# Mutating a minibinder against a Bacillota phosphoesterase

The surface this minibinder covers on its target, a phosphoesterase from Bacillota, takes in one side of a helix, several strands and the loops beside them. It mixes hydrophobic side chains with acidic ones and exposed backbone.

Target sequence: MRIGVVSDSHGRMDFLRDAVKEMREIDLLLHAGDHYKDALDLAKELTIPVYAVAGNCDWHVNGPDEEVIEVAGRKILLTHGHSYNVKSGNDRLIEKIKKGNYDLIVYGHTHIPEVLPVGSAFIFNPGSIAKPRRGNTRTYGIVELKNYGLQPYIKEISG

Starting binder, 63 residues: QDFRRFNRLINFLFRYVYRRKSYDPEVIREALARMVRRYPGATPEEARRARRWFLRIIRRLQQ

Predicted starting complex, target first:
Amino acid sequence: MRIGVVSDSHGRMDFLRDAVKEMREIDLLLHAGDHYKDALDLAKELTIPVYAVAGNCDWHVNGPDEEVIEVAGRKILLTHGHSYNVKSGNDRLIEKIKKGNYDLIVYGHTHIPEVLPVGSAFIFNPGSIAKPRRGNTRTYGIVELKNYGLQPYIKEISG
Amino acid sequence: QDFRRFNRLINFLFRYVYRRKSYDPEVIREALARMVRRYPGATPEEARRARRWFLRIIRRLQQ
Repeated sequence: MRIGVVSDSHGRMDFLRDAVKEMREIDLLLHAGDHYKDALDLAKELTIPVYAVAGNCDWHVNGPDEEVIEVAGRKILLTHGHSYNVKSGNDRLIEKIKKGNYDLIVYGHTHIPEVLPVGSAFIFNPGSIAKPRRGNTRTYGIVELKNYGLQPYIKEISG
Repeated sequence: QDFRRFNRLINFLFRYVYRRKSYDPEVIREALARMVRRYPGATPEEARRARRWFLRIIRRLQQ
């Protein structure tokens, strides 16, 4: 099972569409916020499930702050991360993954890609598809979900 | 929002089989039947998409 992961698209539907095309065959798409509307619009173009959350820049949006996704015996938390103060470090997400027994936490907000193992679980940020921080490129994530493991990894957008 | 309803159907189906720890055809059929009863606001198209996606993923997981 392949999961596509994007975040912080900030209205750039062109970058979102390009990223999904590069992902090829994905079974599921996660959008970690900023903007929730970008995920809504993208979902109209796709036939797979799209899970999305509201980010800190999502004003007047009736979207969830978090989503819990339970697929293939794995438990995934999708959050934007701003409510966990992720710009100051990962301590709150590390506590959350342990207390909630998540296999994966997907977050955004920092615009910096990250793969952080926590025991057999992962805290994962795909970076920004639109507005990377200094020293980074536009990125997205792929999560491979197999019988014997879950593996997130970062992909840089070509071009 | 159509994709929110679709997501709820998917979540229901996987939670049902996860709690029973079984991919037997009878469990799958009952999950699909219960999904339709639990979410009567879902359109026939949404239900068919959810069923098609669910069965595809279950087949991949059993290989």

At the start, the binder's first helix ran from the target's Y36 and L40, across P49 and Y51, to E70 and G73. Its third helix lay over the target's M1 and D27. All structures and outcomes here were computed, and no affinity was measured.

## N7A

Compared with the starting design, N7A was predicted to bind about equally well. The binder's N7, in the first helix, had hydrogen-bonded to the backbone of the target's V50 and packed against Y51. Alanine gave up that bond, kept the packing and made a backbone hydrogen bond to Y51, while the binder's R4 lost its bond to Y36. The amide seemed dispensable, but the mutation was not kept.

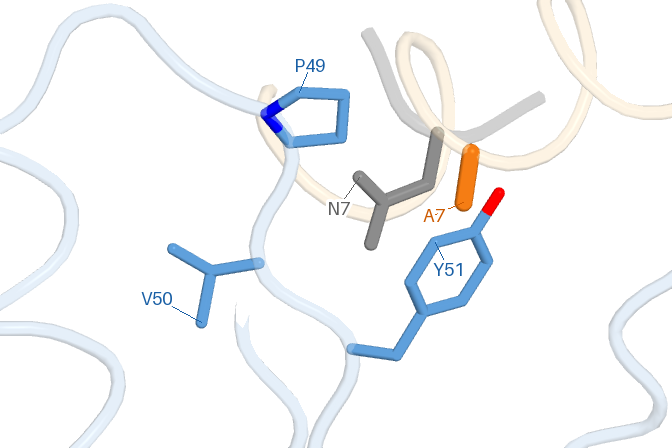
N7A beside the target's P49, V50 and Y51, with the old side chain gray, the new one orange and target residues blue. Dashes in these pictures mark polar contacts in a single prediction; some don't hold up in repeat predictions, and the text doesn't count them.

## I10W/R60K

The I10W/R60K mutant showed poorer predicted binding and could not be placed reliably. The binder's I10 had only grazed the target's P49 and Y51, while R60, in the third helix, formed a salt bridge with D27. Tryptophan may have been too bulky, or lysine a poorer partner for the aspartate. The starting design stayed.

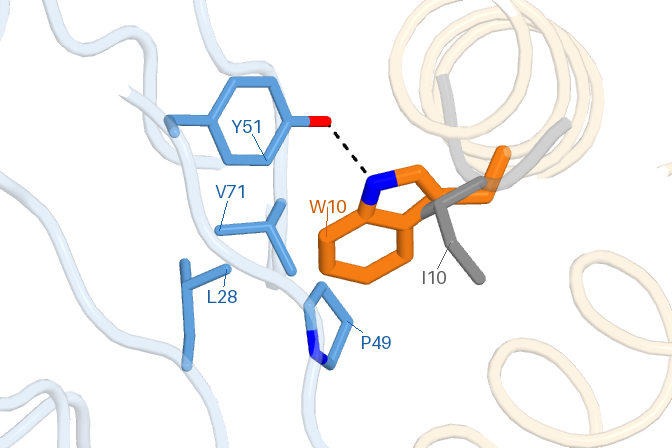
I10W near the target's L28, P49, Y51 and V71.

## F3P/N11T

With F3P/N11T, predicted binding improved. The binder's F3 had packed against the target's Y36, L40, A43 and V50, whereas proline reached only L40. N11 had hydrogen-bonded to Y51, which threonine merely brushed, and R4 lost its bond to Y36.

Proline is often comfortable in the first turn of a helix, but these thinner contacts do not explain the gain, and neither mutation can be credited alone. The pair became the best design so far.

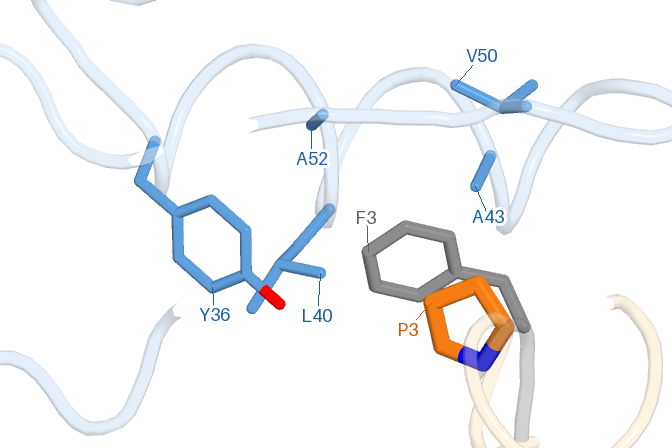
F3P among the target's Y36, L40, A43, V50 and A52.

## R49L/W53L

R49L/W53L brought a large predicted loss of affinity, with no dependable model of the complex. In the third helix, R49 had hydrogen-bonded to the backbone of the target's T47. W53 had covered M1, D27 and P49 and bonded to the D27 backbone. Leucine side chains can make neither bond and offer less surface than an indole, which may explain why the pair failed.

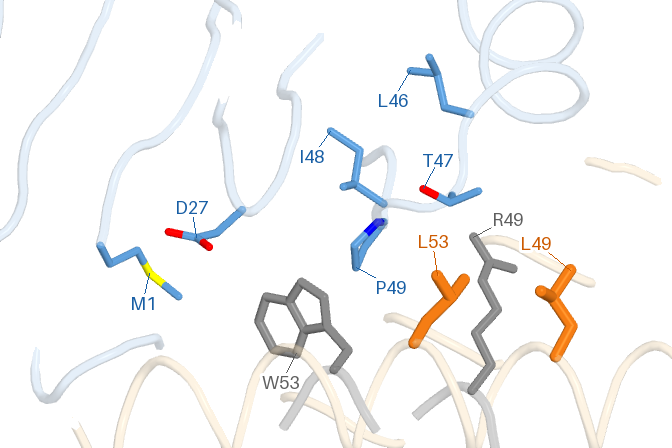
R49L/W53L with the target's M1, D27, L46, T47, I48 and P49.

## N7Y/R56H

As for N7Y/R56H, predicted binding got much worse, and the binder's position became uncertain. Its N7 had sat against the target's V50 and Y51, where a tyrosine ring may not fit. Its R56 had formed a salt bridge with D27, which the shorter, mostly neutral histidine would struggle to replace. Either could have been responsible.

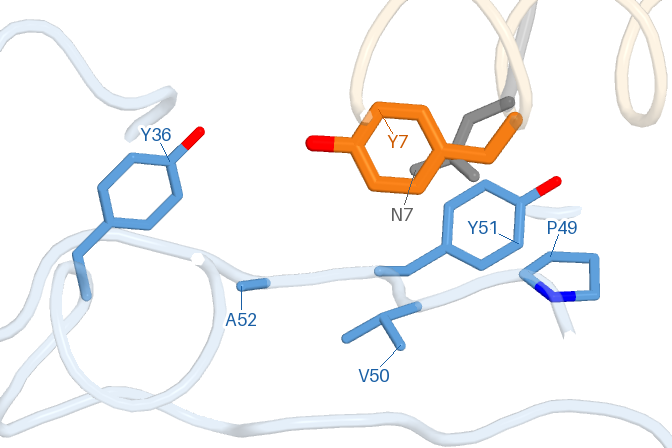
N7Y beside the target's Y36, P49, V50, Y51 and A52.

## W53R/R56Y

Against the best design so far, W53R/R56Y was computed to be worse. Arginine at binder position 53 still packed on the target's P49, added I48 and bonded to the T47 backbone, but it abandoned M1 and D27. Tyrosine at 56 hardly reached D27, so that salt bridge went too. Elsewhere, the binder's I10 gained P49 and F14 lost A72. The weakened hold around D27 is a plausible cause, and the pair was dropped.

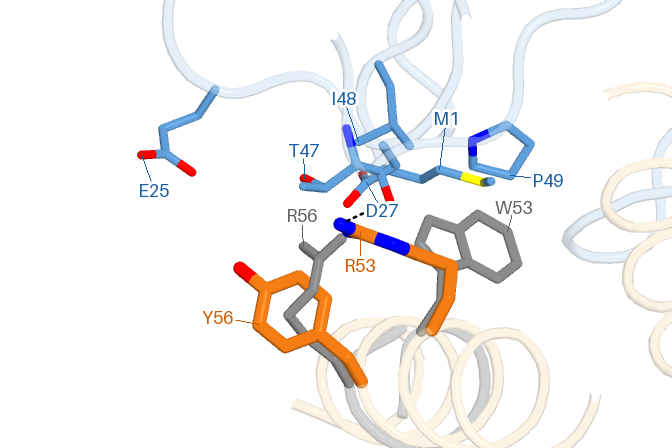
W53R/R56Y with the target's M1, E25, D27, T47, I48 and P49.

## R15E

The R15E mutant showed weaker predicted binding. R15, in the binder's first helix, had formed a salt bridge with the target's E70. Glutamate put a negative charge beside that carboxylate, presumably turning attraction into repulsion. Arginine stayed.

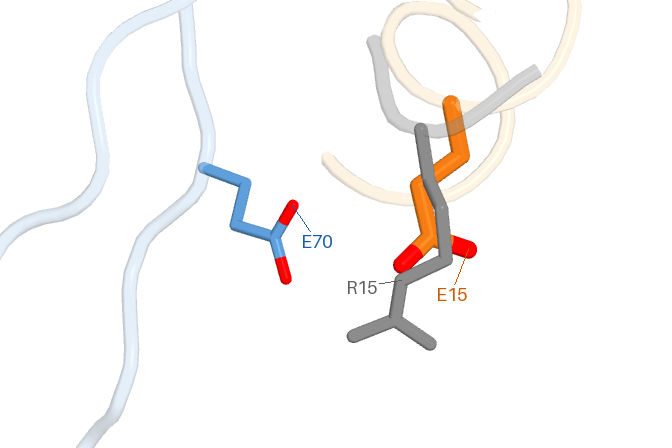
R15E next to the target's E70.

## T11A/F14R

Making T11A/F14R led to a steep decline in predicted binding and left no credible docking. The binder's T11 had only skimmed the target's Y51, but F14 packed against V71 and A72. A charge on that hydrophobic patch seems the likelier problem, although the two mutations were not separated. Neither was kept.

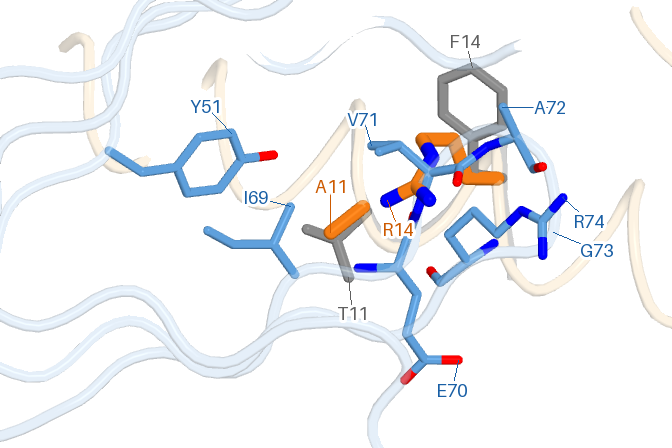
T11A/F14R laid onto the earlier design's pose, with the target's Y51, E70, V71 and A72.

## N7A on the F3P/N11T background

Here N7A gave a predicted gain in affinity. Alanine again surrendered the bond to the target's V50, while keeping the backbone bond and packing with Y51. This time its neighbours gained contacts: the binder's P3 with K44, R4 with L40 and F6 with T47.

The small, helix-favoring residue may have let this end of the helix settle against the target. Since it had been neutral in the starting design, the benefit evidently depended on context. F3P/N7A/N11T became the best design so far.

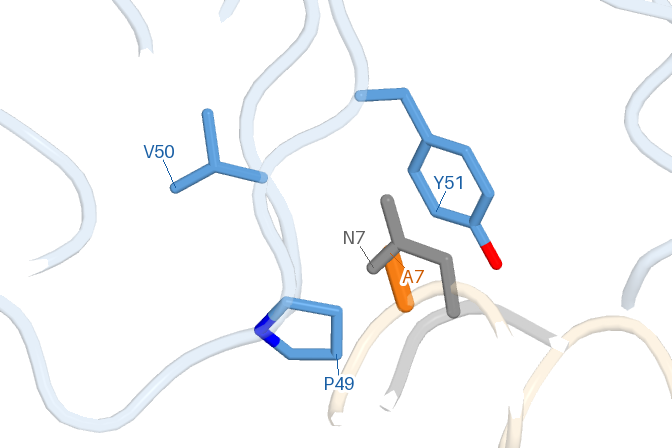
N7A against the target's P49, V50 and Y51.

## F6L/Y18F

F6L/Y18F fell below the best design so far in predicted binding. Leucine at binder position 6 still packed on the target's I48 and P49 but no longer reached T47. Phenylalanine at 18 lay against G73, as tyrosine had. The smaller side chain or the missing hydroxyl could have mattered, and both mutations were discarded.

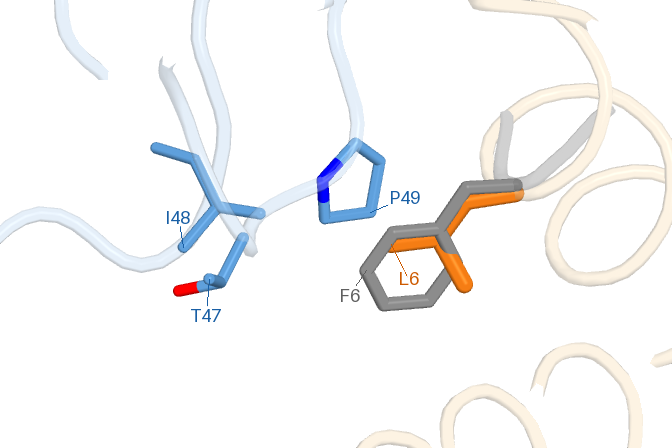
F6L beside the target's T47, I48 and P49.

## F14L

The F14L mutant showed far better predicted binding. The binder's F14 had by now been touching the target's E70, V71 and A72, whereas leucine packed on V71 alone. P3 traded L40 for A43, F6 lost T47, and R15 lost a hydrogen bond to the V68 backbone.

Those changes offer no obvious reason for so large a gain. Perhaps a compact aliphatic side chain fits this hydrophobic spot more easily than a rigid ring. F14L joined the best design so far.

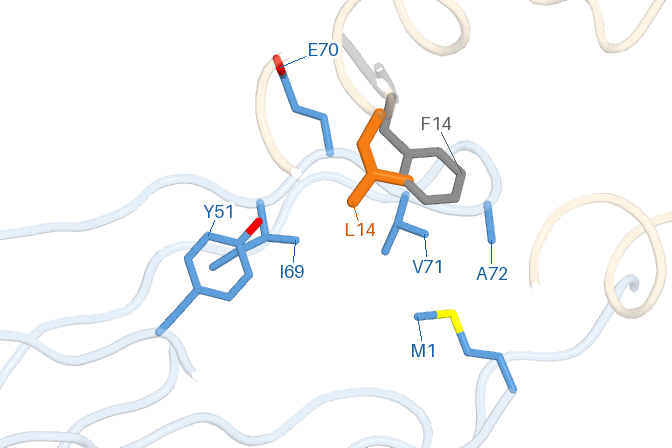
F14L with the target's Y51, I69, E70, V71 and A72.

## I10W/I57L

Introducing I10W/I57L sharply reduced predicted binding, and no trustworthy complex emerged. The binder's I10 had packed on the target's P49, and I57, in the third helix, on M1 and D27. Both mutants containing W10 had now lost their placement, which suggests crowding, though each carried a second mutation. The isoleucines stayed.

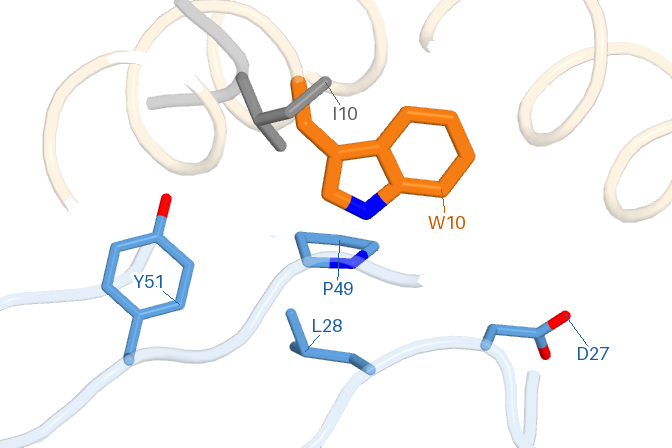
I10W near the target's D27, L28, P49 and Y51.

## I10S

I10S made little difference to predicted affinity. Serine still touched the target's P49, but the binder shifted. Its P3 moved from K44 to L40, R4 left L40 for P64 and a salt bridge with E67, and T11 lost its backbone bond to Y51. A hydrophobic side chain at position 10 therefore seemed optional, though the new contacts may have compensated. The mutation was not adopted.

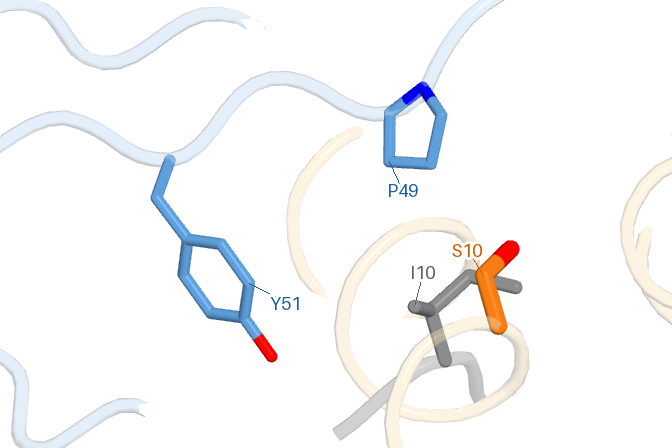
I10S beside the target's P49 and Y51.

## R4K/Y18V

When it came to R4K/Y18V, predicted binding fell a long way and the binder had no convincing placement. Its R4 had packed on the target's L40, and Y18 across E70, G73 and R74. Lysine preserves the charge, whereas valine removes the ring and is less suited to a helix. That makes Y18V the stronger suspect, without isolating it. The pair was rejected.

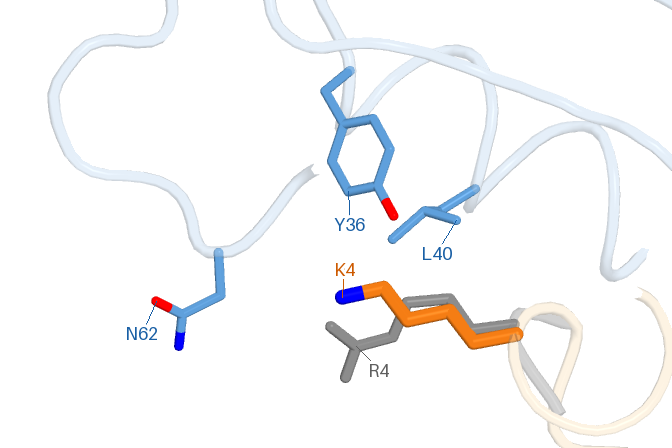
R4K laid onto the earlier design's pose, with the target's Y36, L40 and N62.

## R15E on the F3P/N7A/N11T/F14L background

Relative to the best design so far, R15E was predicted to be far worse, and the complex could no longer be modelled reliably. The binder's R15 had still been paired with the target's E70. Reversing its charge had now hurt in two backgrounds, consistent with repulsion, and arginine was retained.

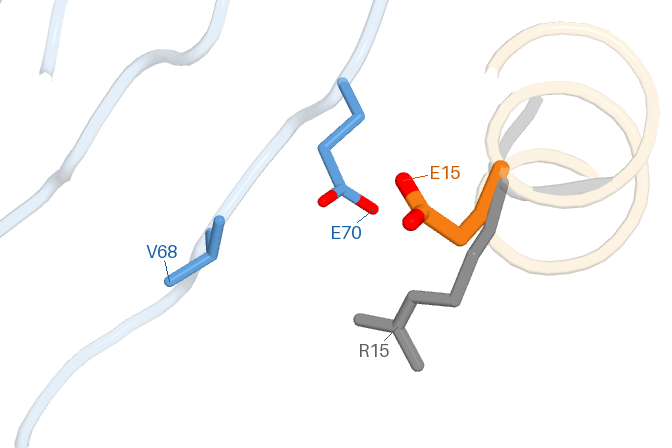
R15E laid onto the earlier design's pose, with the target's V68 and E70.

## Y18Q

The Y18Q mutant showed much poorer predicted binding. Glutamine made a hydrogen bond to the backbone of the target's G73, but gave up tyrosine's packing on E70, G73 and R74. Glycine leaves the backbone exposed for a flat ring to rest on, and one hydrogen bond apparently could not replace that. Tyrosine stayed.

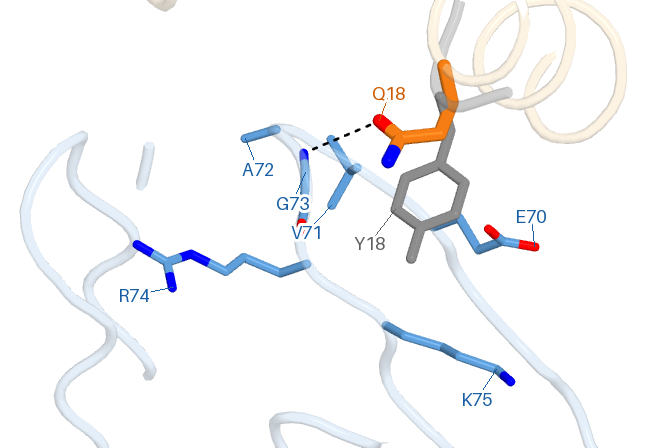
Y18Q with the target's E70, V71, A72, G73, R74 and K75.

## The final design and what the target wants

The best design overall carried F3P/N7A/N11T/F14L. It was predicted to bind far better than the start, with a confidently modelled interface.

Final binder: QDPRRFARLITFLLRYVYRRKSYDPEVIREALARMVRRYPGATPEEARRARRWFLRIIRRLQQ

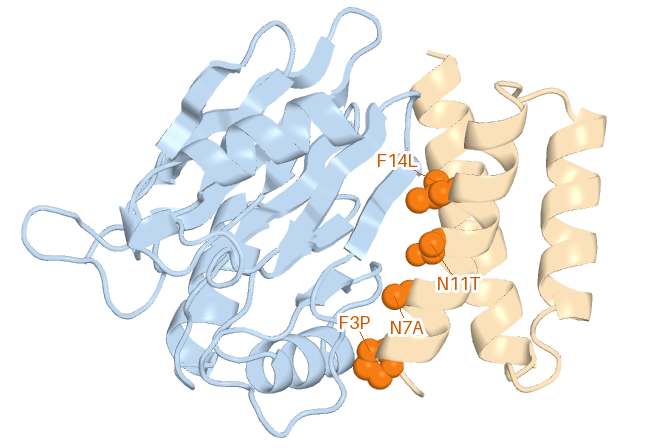
The final complex, with the target pale blue, the binder pale orange and side chains that differ from the start as orange spheres.

In the binder's first helix, the predictions favor alanine at 7 against the target's Y51, leucine at 14 on V71, arginine at 15 opposite E70 and tyrosine at 18 over G73. Each has support from a single mutation. Proline at 3, by the target's A43 and K44, and threonine at 11, finally hydrogen-bonded to Y51, were favored only as a pair. Position 10 accepted isoleucine or serine.

The evidence elsewhere comes from double mutants. It favors keeping the binder's F6 on the target's I48 and P49, W53 and I57 over M1 and D27, and arginines near D27, where R60 made the final salt bridge.

The predictions argue most clearly against an acid at binder position 15 or giving up the ring at 18, and more tentatively against bulky aromatics at 7 or 10 and a charge at 14. Here they favor side chains that fit, even when those touch less of the target.